Client: A tryptophan sits amid the helical site on this target, a bacterial toxin. How does the nanobody meet it?

Target: MKTVLFAPEALNDLDDIWLHIAQDSLFRTDRFIDELRGLCEEKLVLFPKMGGARGYLAEGVLAFPHGSYLIYYRVRQAAVEIIRVMHGSVDVENALP

Starting nanobody: QVQLVESGGGLVQAGGSLRLSCTASGRTFSIRKIAWFRQAPGKEREFLATVQWDDGSTYYMDSVKGRFTISRDKGKNTVYLQMDSLKPEDTAVYYCTALVGPFRGSAYWGQGTQVTVSS

This is the structural model for those sequences.
Amino acid sequence: MKTVLFAPEALNDLDDIWLHIAQDSLFRTDRFIDELRGLCEEKLVLFPKMGGARGYLAEGVLAFPHGSYLIYYRVRQAAVEIIRVMHGSVDVENALP
Amino acid sequence: QVQLVESGGGLVQAGGSLRLSCTASGRTFSIRKIAWFRQAPGKEREFLATVQWDDGSTYYMDSVKGRFTISRDKGKNTVYLQMDSLKPEDTAVYYCTALVGPFRGSAYWGQGTQVTVSS
């Protein structure tokens, strides 16, 4: 079974999202982050190829939507690596490692 | 696994100043950011400011920008909120929270400290 790994940049993305939504509602921001965690740990681990290919960004990159955000990730032998989590309107091309 | 304790609240007259402290203990190496919130009676918690633990960079909401200053002292595991030009509408319980790991939980909130600004 694969584990989930978050890149440092993805952790910063999650902090920024939490703070952004928290400006409106602590309840909604906590729920959003909890749902995103569940998606990563349950769905992406079980069905890692369900995201859309984004190979034009970098080799092996996949993207999966959650709300208005996209989860960018790669599937490794032992892990699903979460690279970034960004609003769908953001140009991620220059932000990927 | 992170405990937070706020202190420094009290009664102050409008126009006055107060400095709040948020001291962290436990697995403090996992902290990425510390944020301040406040909650007035009958209202939802309001986000105020945050400081990045590693480089000290800060962000402020417009409602407090220019009046409040957030800072941190990693050596003391402490974050400060300097509040100047206080107004009666700043009256609230002030809370700090730590953003750790890939996810947050309510378990990383302090108990709060009361700030009361008299007119």

Consultant: All structures and binding outcomes here are computed, not measured. Numbering runs sequentially along each chain. Binder Phe37, Leu99 and Trp109 rest against that tryptophan, Trp18. Nearby, CDR1 residues Arg32 and Lys33 form salt bridges with target Asp15 and Asp16, while CDR3's Phe103 lies against target Phe6, Ile33 and Arg37.

Client: What does R32K do to the strength of the complex?

Consultant: It is predicted to strengthen it, making this the parent sequence. Arginine touched target Leu11 and paired with Asp15; lysine instead pairs with Asp16 and hydrogen-bonds to Asn12's backbone. That may free Asp15, which now bonds to binder Gly101's backbone.

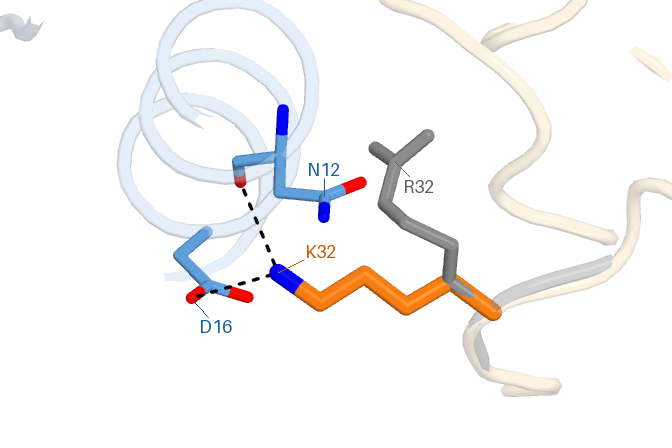
R32K by Asn12 and Asp16, with the old side chain overlaid in gray, the new one orange and target residues blue. These views use one predicted model apiece and draw its polar contacts as dashes; the discussion ignores those that don't recur across predictions.

Client: P102A+R104S in CDR3: good idea or bad idea for binding?

Consultant: Good; predicted affinity rises, and both mutations are kept. Alanine loosens proline's hold on target Leu11 and Leu14, but serine hydrogen-bonds to Asp15 where arginine had no stable partner. Framework Glu44 also engages target Ser25, Leu26 and Phe27. Neither mutation can be credited alone.

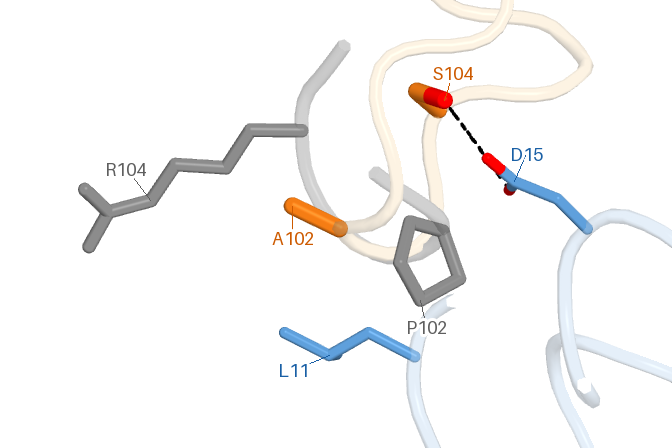
P102A+R104S beside target Leu11 and Asp15.

Client: How would you characterise the impact of F103Y on the bound state?

Consultant: The modelled complex is destabilised, so phenylalanine stays. Tyrosine adds a hydrogen bond to target Glu41 but leaves Leu14 and Ile33, and binder Ser104 releases Asp15. The new bond apparently cannot cover those losses.

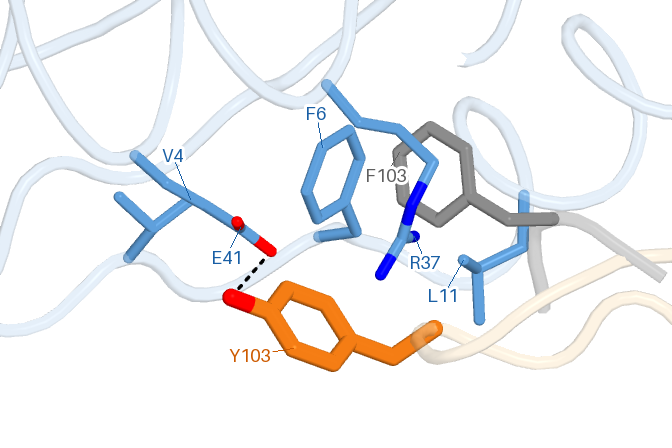
F103Y among target Phe6, Arg37 and Glu41.

Client: Is reverting with K32R expected to increase affinity?

Consultant: No appreciable change is expected, and lysine remains. It now only grazes target Asn12, whereas arginine hydrogen-bonds there and pairs with Asp16. The contacts don't explain why that brings no gain.

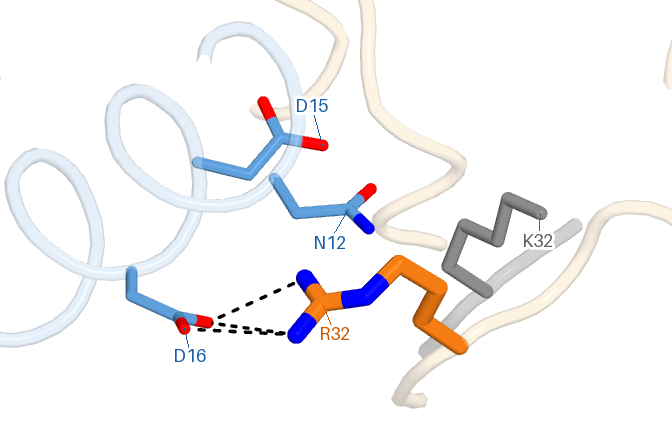
K32R near target Asn12, Asp15 and Asp16.

Client: Does G101S gain or lose affinity against the parent sequence?

Consultant: It loses heavily in the prediction and is dropped. This CDR3 glycine bonded to target Asp15 through its backbone; with serine, no reliable binding arrangement emerges. A side chain may disturb the loop in its present setting.

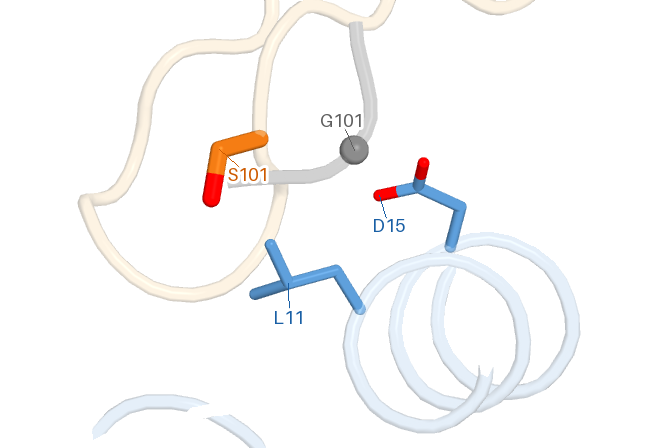
G101S beside target Leu11 and Asp15.

Client: Would K32R+G101S make a stronger or weaker binder?

Consultant: Weaker, as modelled, so the parent sequence stands. Arg32 reaches target Leu11 and pairs with Asp15, but Ser101 lacks glycine's backbone bond to that aspartate. Binder Glu44 also lets go of the target.

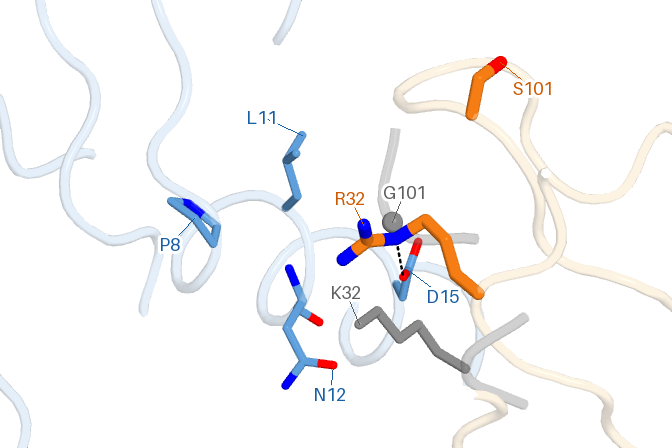
K32R+G101S near target Leu11, Asn12 and Asp15.

Client: What does K33Y+G105L do to the complex?

Consultant: It is predicted to weaken it greatly, and neither is kept. Tyr33 trades a salt bridge with target Asp16 for a hydrogen bond and contact with Leu19. In CDR3, Gly105 skimmed target Asp15 and Trp18; leucine skims Asp30 and Asp34, unpromising neighbours for a hydrocarbon.

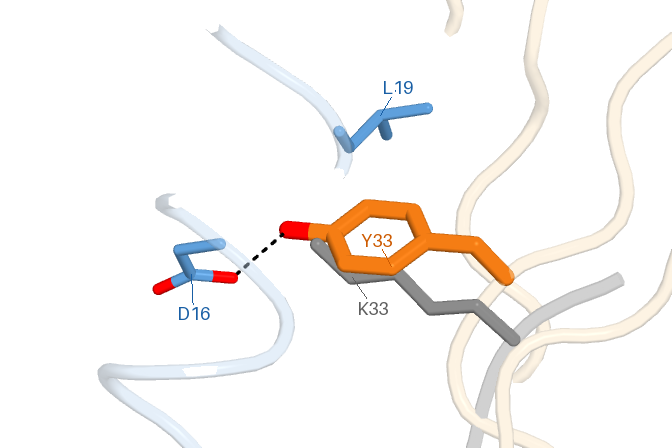
K33Y beside target Asp16 and Leu19.

Client: Is K32R+A35R+L99I+S106D a good or bad idea?

Consultant: Neither; predicted binding holds steady, and the set is left behind. The nanobody shifts. Arg32 pairs with target Asp15, CDR1 position 35 moves from brushing Leu19 to lying against Trp18, and CDR3 position 106 exchanges a hydrogen bond to Asp30 for a salt bridge with Arg37. Ile99 loses leucine's contacts with target Asp15, Trp18 and Leu19, perhaps cancelling the gains.

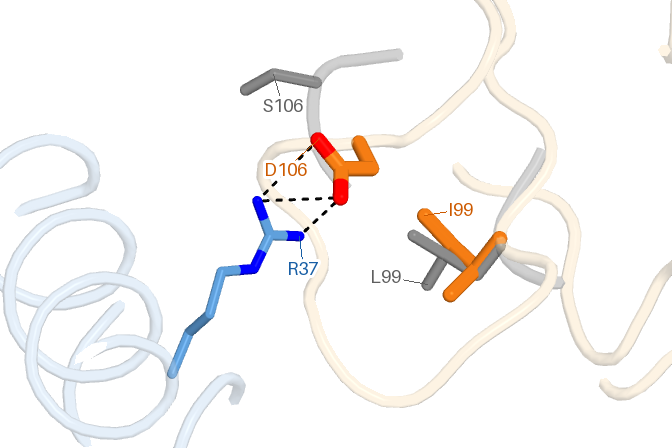
L99I+S106D with target Arg37, the old binder overlaid on the new pose.

Client: How does K33Y+G101N+S104R+S106N affect the bound state?

Consultant: Its computed stability is about the same, so nothing carries forward. Tyr33 again meets target Asp16 and Leu19. All three mutated CDR3 positions lose their hydrogen bonds, but binder Ala102 gains a backbone bond to target Asp15 and contact with Trp18, which may compensate.

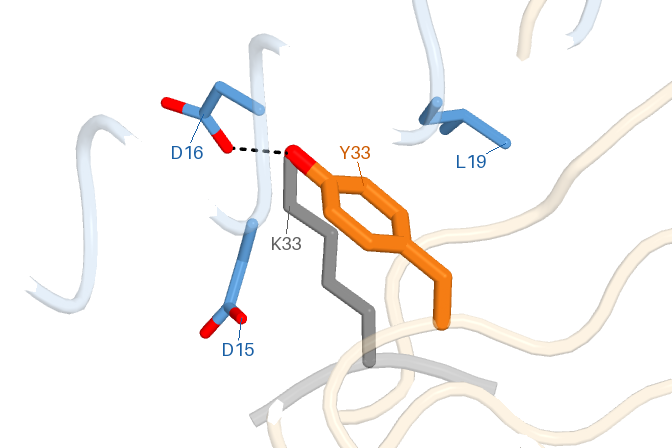
K33Y with target Asp15, Asp16 and Leu19.

Client: Should S106T increase affinity?

Consultant: No; a decrease is expected, and serine stays. Its hydrogen bond to target Asp30 disappears, as do binder Glu44's contacts. Threonine retains a hydroxyl, but its branching may position it poorly.

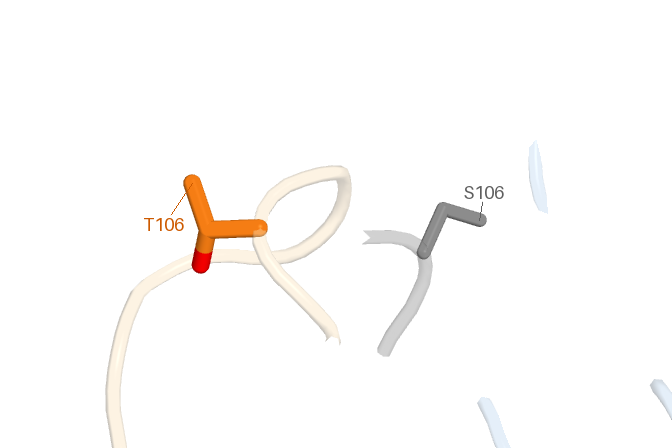
S106T, with no target residue close enough to draw.

Client: Does K33Y alone gain or lose affinity?

Consultant: It loses a great deal of predicted affinity and is not adopted. Tyrosine reaches target Leu19, but the Asp16 salt bridge becomes a hydrogen bond, and binder Phe37 leaves target Trp18 and Ala22. This parent sequence may depend on lysine's charge.

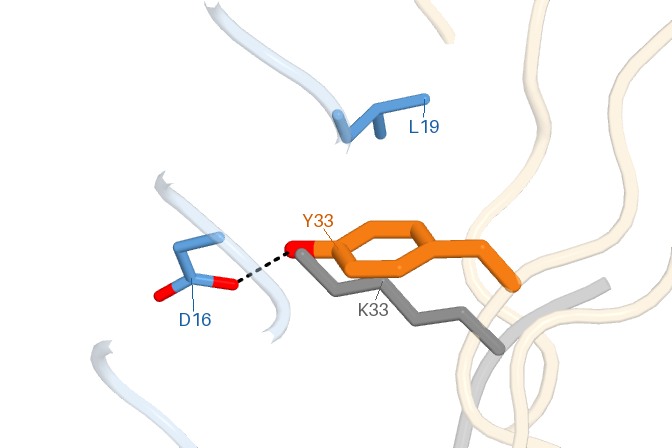
K33Y against target Asp16 and Leu19.

Client: Would you call K32R+K33Y+G101S+F103Y stronger or weaker?

Consultant: Stronger by prediction, and it becomes the parent sequence. Arg32 bonds to target Asn12 and pairs with both Asp15 and Asp16, plausibly covering for the lost Lys33 charge while Tyr33 meets Leu19. Ser101 hardly reaches target Asp15, but binder Ala102 takes over the backbone bond. Tyr103 now bonds to target Glu41 and Arg37 without leaving Leu14. Singly, these mutations were neutral or harmful, so the benefit appears cooperative.

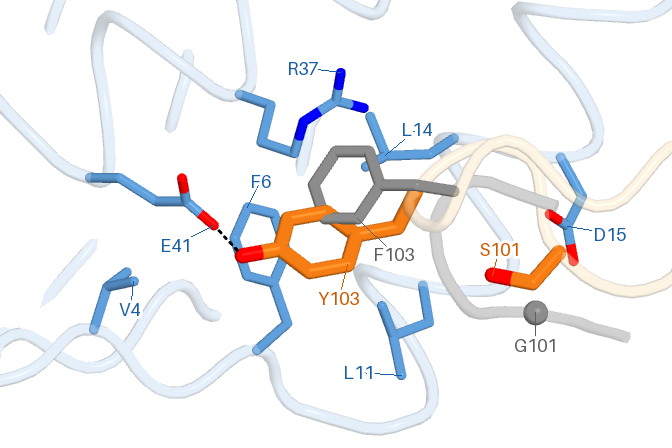
F103Y+G101S among target Phe6, Leu14, Asp15, Arg37 and Glu41.

Client: What does R32L+Y33S+T50I+L99Y do to binding strength?

Consultant: It sharply weakens predicted binding and is discarded. No dependable pose remains to interpret. The mutations remove Arg32's charge beside the target aspartates, alter Tyr33 and CDR2's Thr50 against target Leu19, and enlarge Leu99 beside Trp18. Any could contribute.

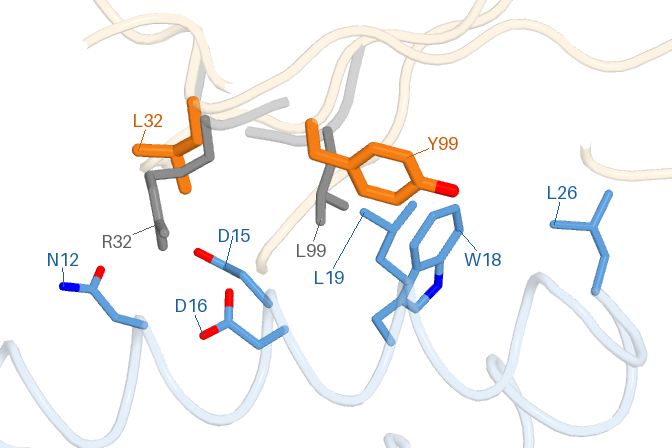
R32L+L99Y laid onto the earlier pose, near target Asp15, Asp16 and Trp18.

Client: And R32Q+A102M, good idea or bad?

Consultant: Bad; predicted binding falls steeply, so neither stays. The nanobody cannot be placed reliably. Glutamine cannot form arginine's salt bridges, and methionine may crowd alanine's space among target Leu14, Trp18 and Ile33.

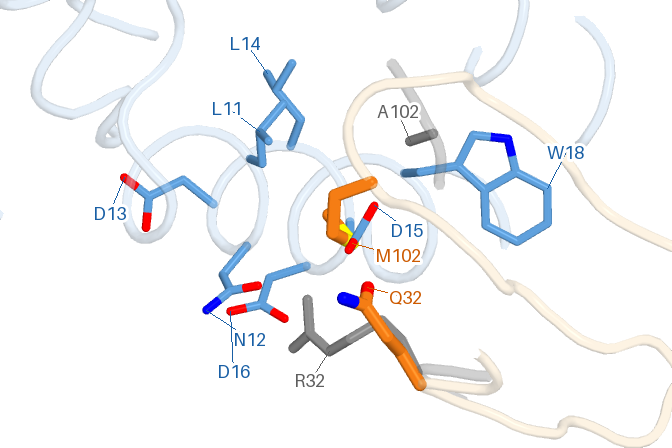
R32Q+A102M laid onto the earlier pose, near target Leu14, Asp15, Asp16 and Trp18.

Client: What is the impact of S106L+A107V on the bound state?

Consultant: It is stabilised in the model, and both join the parent sequence. In CDR3, position 106 has no lasting contact before or after, while valine, like alanine, rests on target Trp18. It may cover the ring better, though this round doesn't separate the two mutations.

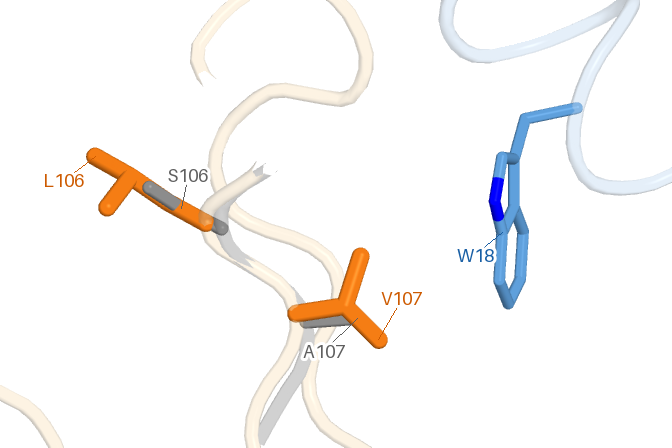
S106L+A107V with target Trp18.

Client: Is Y33F+Y103L expected to raise affinity?

Consultant: No; little change is expected, and the tyrosines stay. Hydrogen bonds to target Asp16 and Glu41 vanish, but Phe33 lies against Trp18 and Leu19, and Leu103 preserves tyrosine's packing and backbone bond. Nonpolar bulk seems more important here than the hydroxyls.

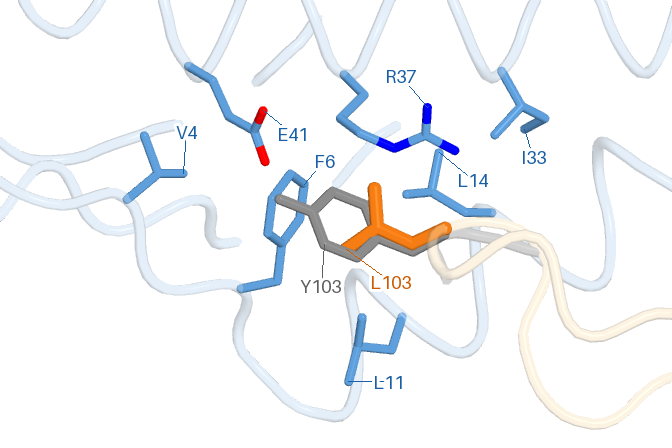
Y103L among target Phe6, Leu11, Leu14 and Arg37.

Client: Does L99M gain or lose affinity?

Consultant: Neither; computed affinity is conserved, and leucine is retained. Methionine touches the same target residues, Asp15 and Trp18, suggesting that a similarly sized hydrophobic chain will do.

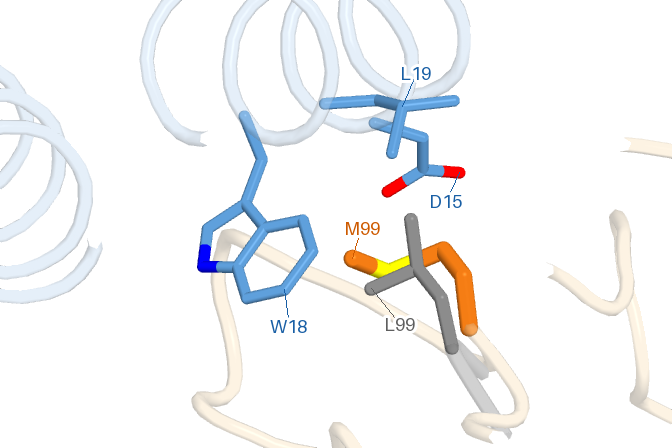
L99M beside target Asp15, Trp18 and Leu19.

Client: Would Y33W+A102H+Y103V+V107T bind more strongly or more weakly?

Consultant: Far more weakly, as predicted, so the parent sequence holds. Trp33 and His102 both contact target Asp15, while binder Arg32 loses its salt bridge there. Val103 gives up tyrosine's packing around target Phe6, and Thr107 leaves Trp18. The blame cannot be apportioned.

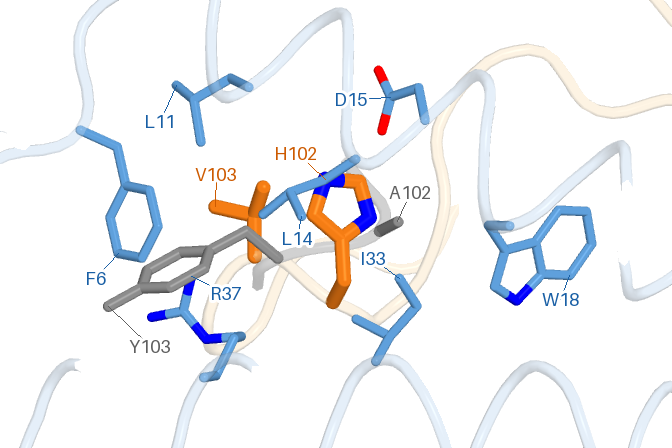
A102H+Y103V among target Phe6, Leu14, Asp15 and Arg37.

Client: What does R32I+Y59R+A102G+V107A do to the complex?

Consultant: It is predicted to weaken it severely and is set aside. There is no trustworthy pose. Isoleucine cannot pair with the target aspartates, CDR2's Tyr59 had rested on target Gln23, and shrinking positions 102 and 107 probably uncovers Trp18.

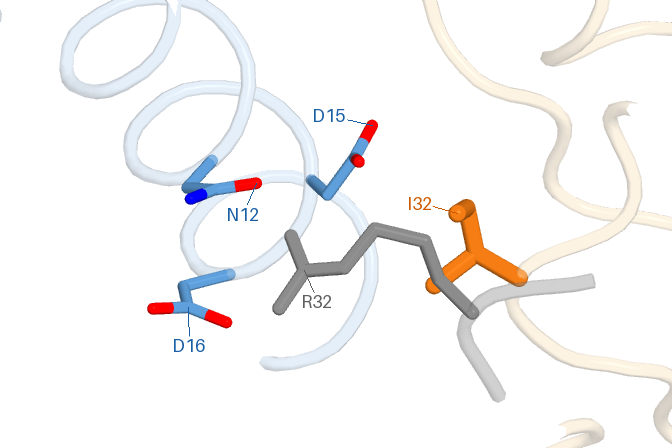
R32I near target Asn12, Asp15 and Asp16.

Client: Which design comes out best overall?

Consultant: The one from the S106L+A107V round, carrying K33Y+G101S+P102A+F103Y+R104S+S106L+A107V relative to the start. Its predicted binding is far better, and its interface is modelled with confidence.

Final nanobody: QVQLVESGGGLVQAGGSLRLSCTASGRTFSIRYIAWFRQAPGKEREFLATVQWDDGSTYYMDSVKGRFTISRDKGKNTVYLQMDSLKPEDTAVYYCTALVSAYSGLVYWGQGTQVTVSS

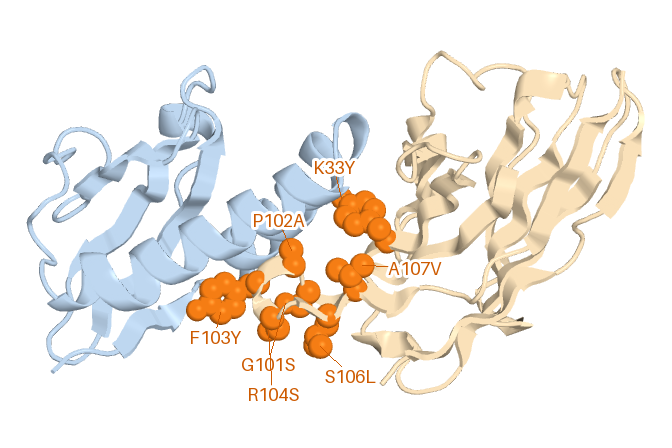
The final complex, target pale blue and binder pale orange, with changed side chains as orange spheres.

Client: So what does this target want from a binder?

Consultant: The predictions favor positive charge in CDR1 facing target Asp15 and Asp16, here Arg32, alongside a CDR3 backbone bond to Asp15. In that setting, an aromatic at binder position 33 suits target Leu19.

Around target Trp18, they favor hydrophobic binder residues: leucine or methionine at 99, alanine at 102 and valine at 107. Position 103 needs enough bulk to reach target Phe6, Leu11, Leu14 and Arg37, as tyrosine or leucine does. Binder Phe37, Arg45 and Trp109 cover target Leu26, while Phe47, Tyr59 and Met61 meet target Gln23.

They disfavor uncharged residues at binder position 32, bulky ones at 102 and valine at 103, although that evidence comes only from combined mutations. They also disfavor introducing K33Y, G101S or F103Y singly; these pay off when made together with Arg32.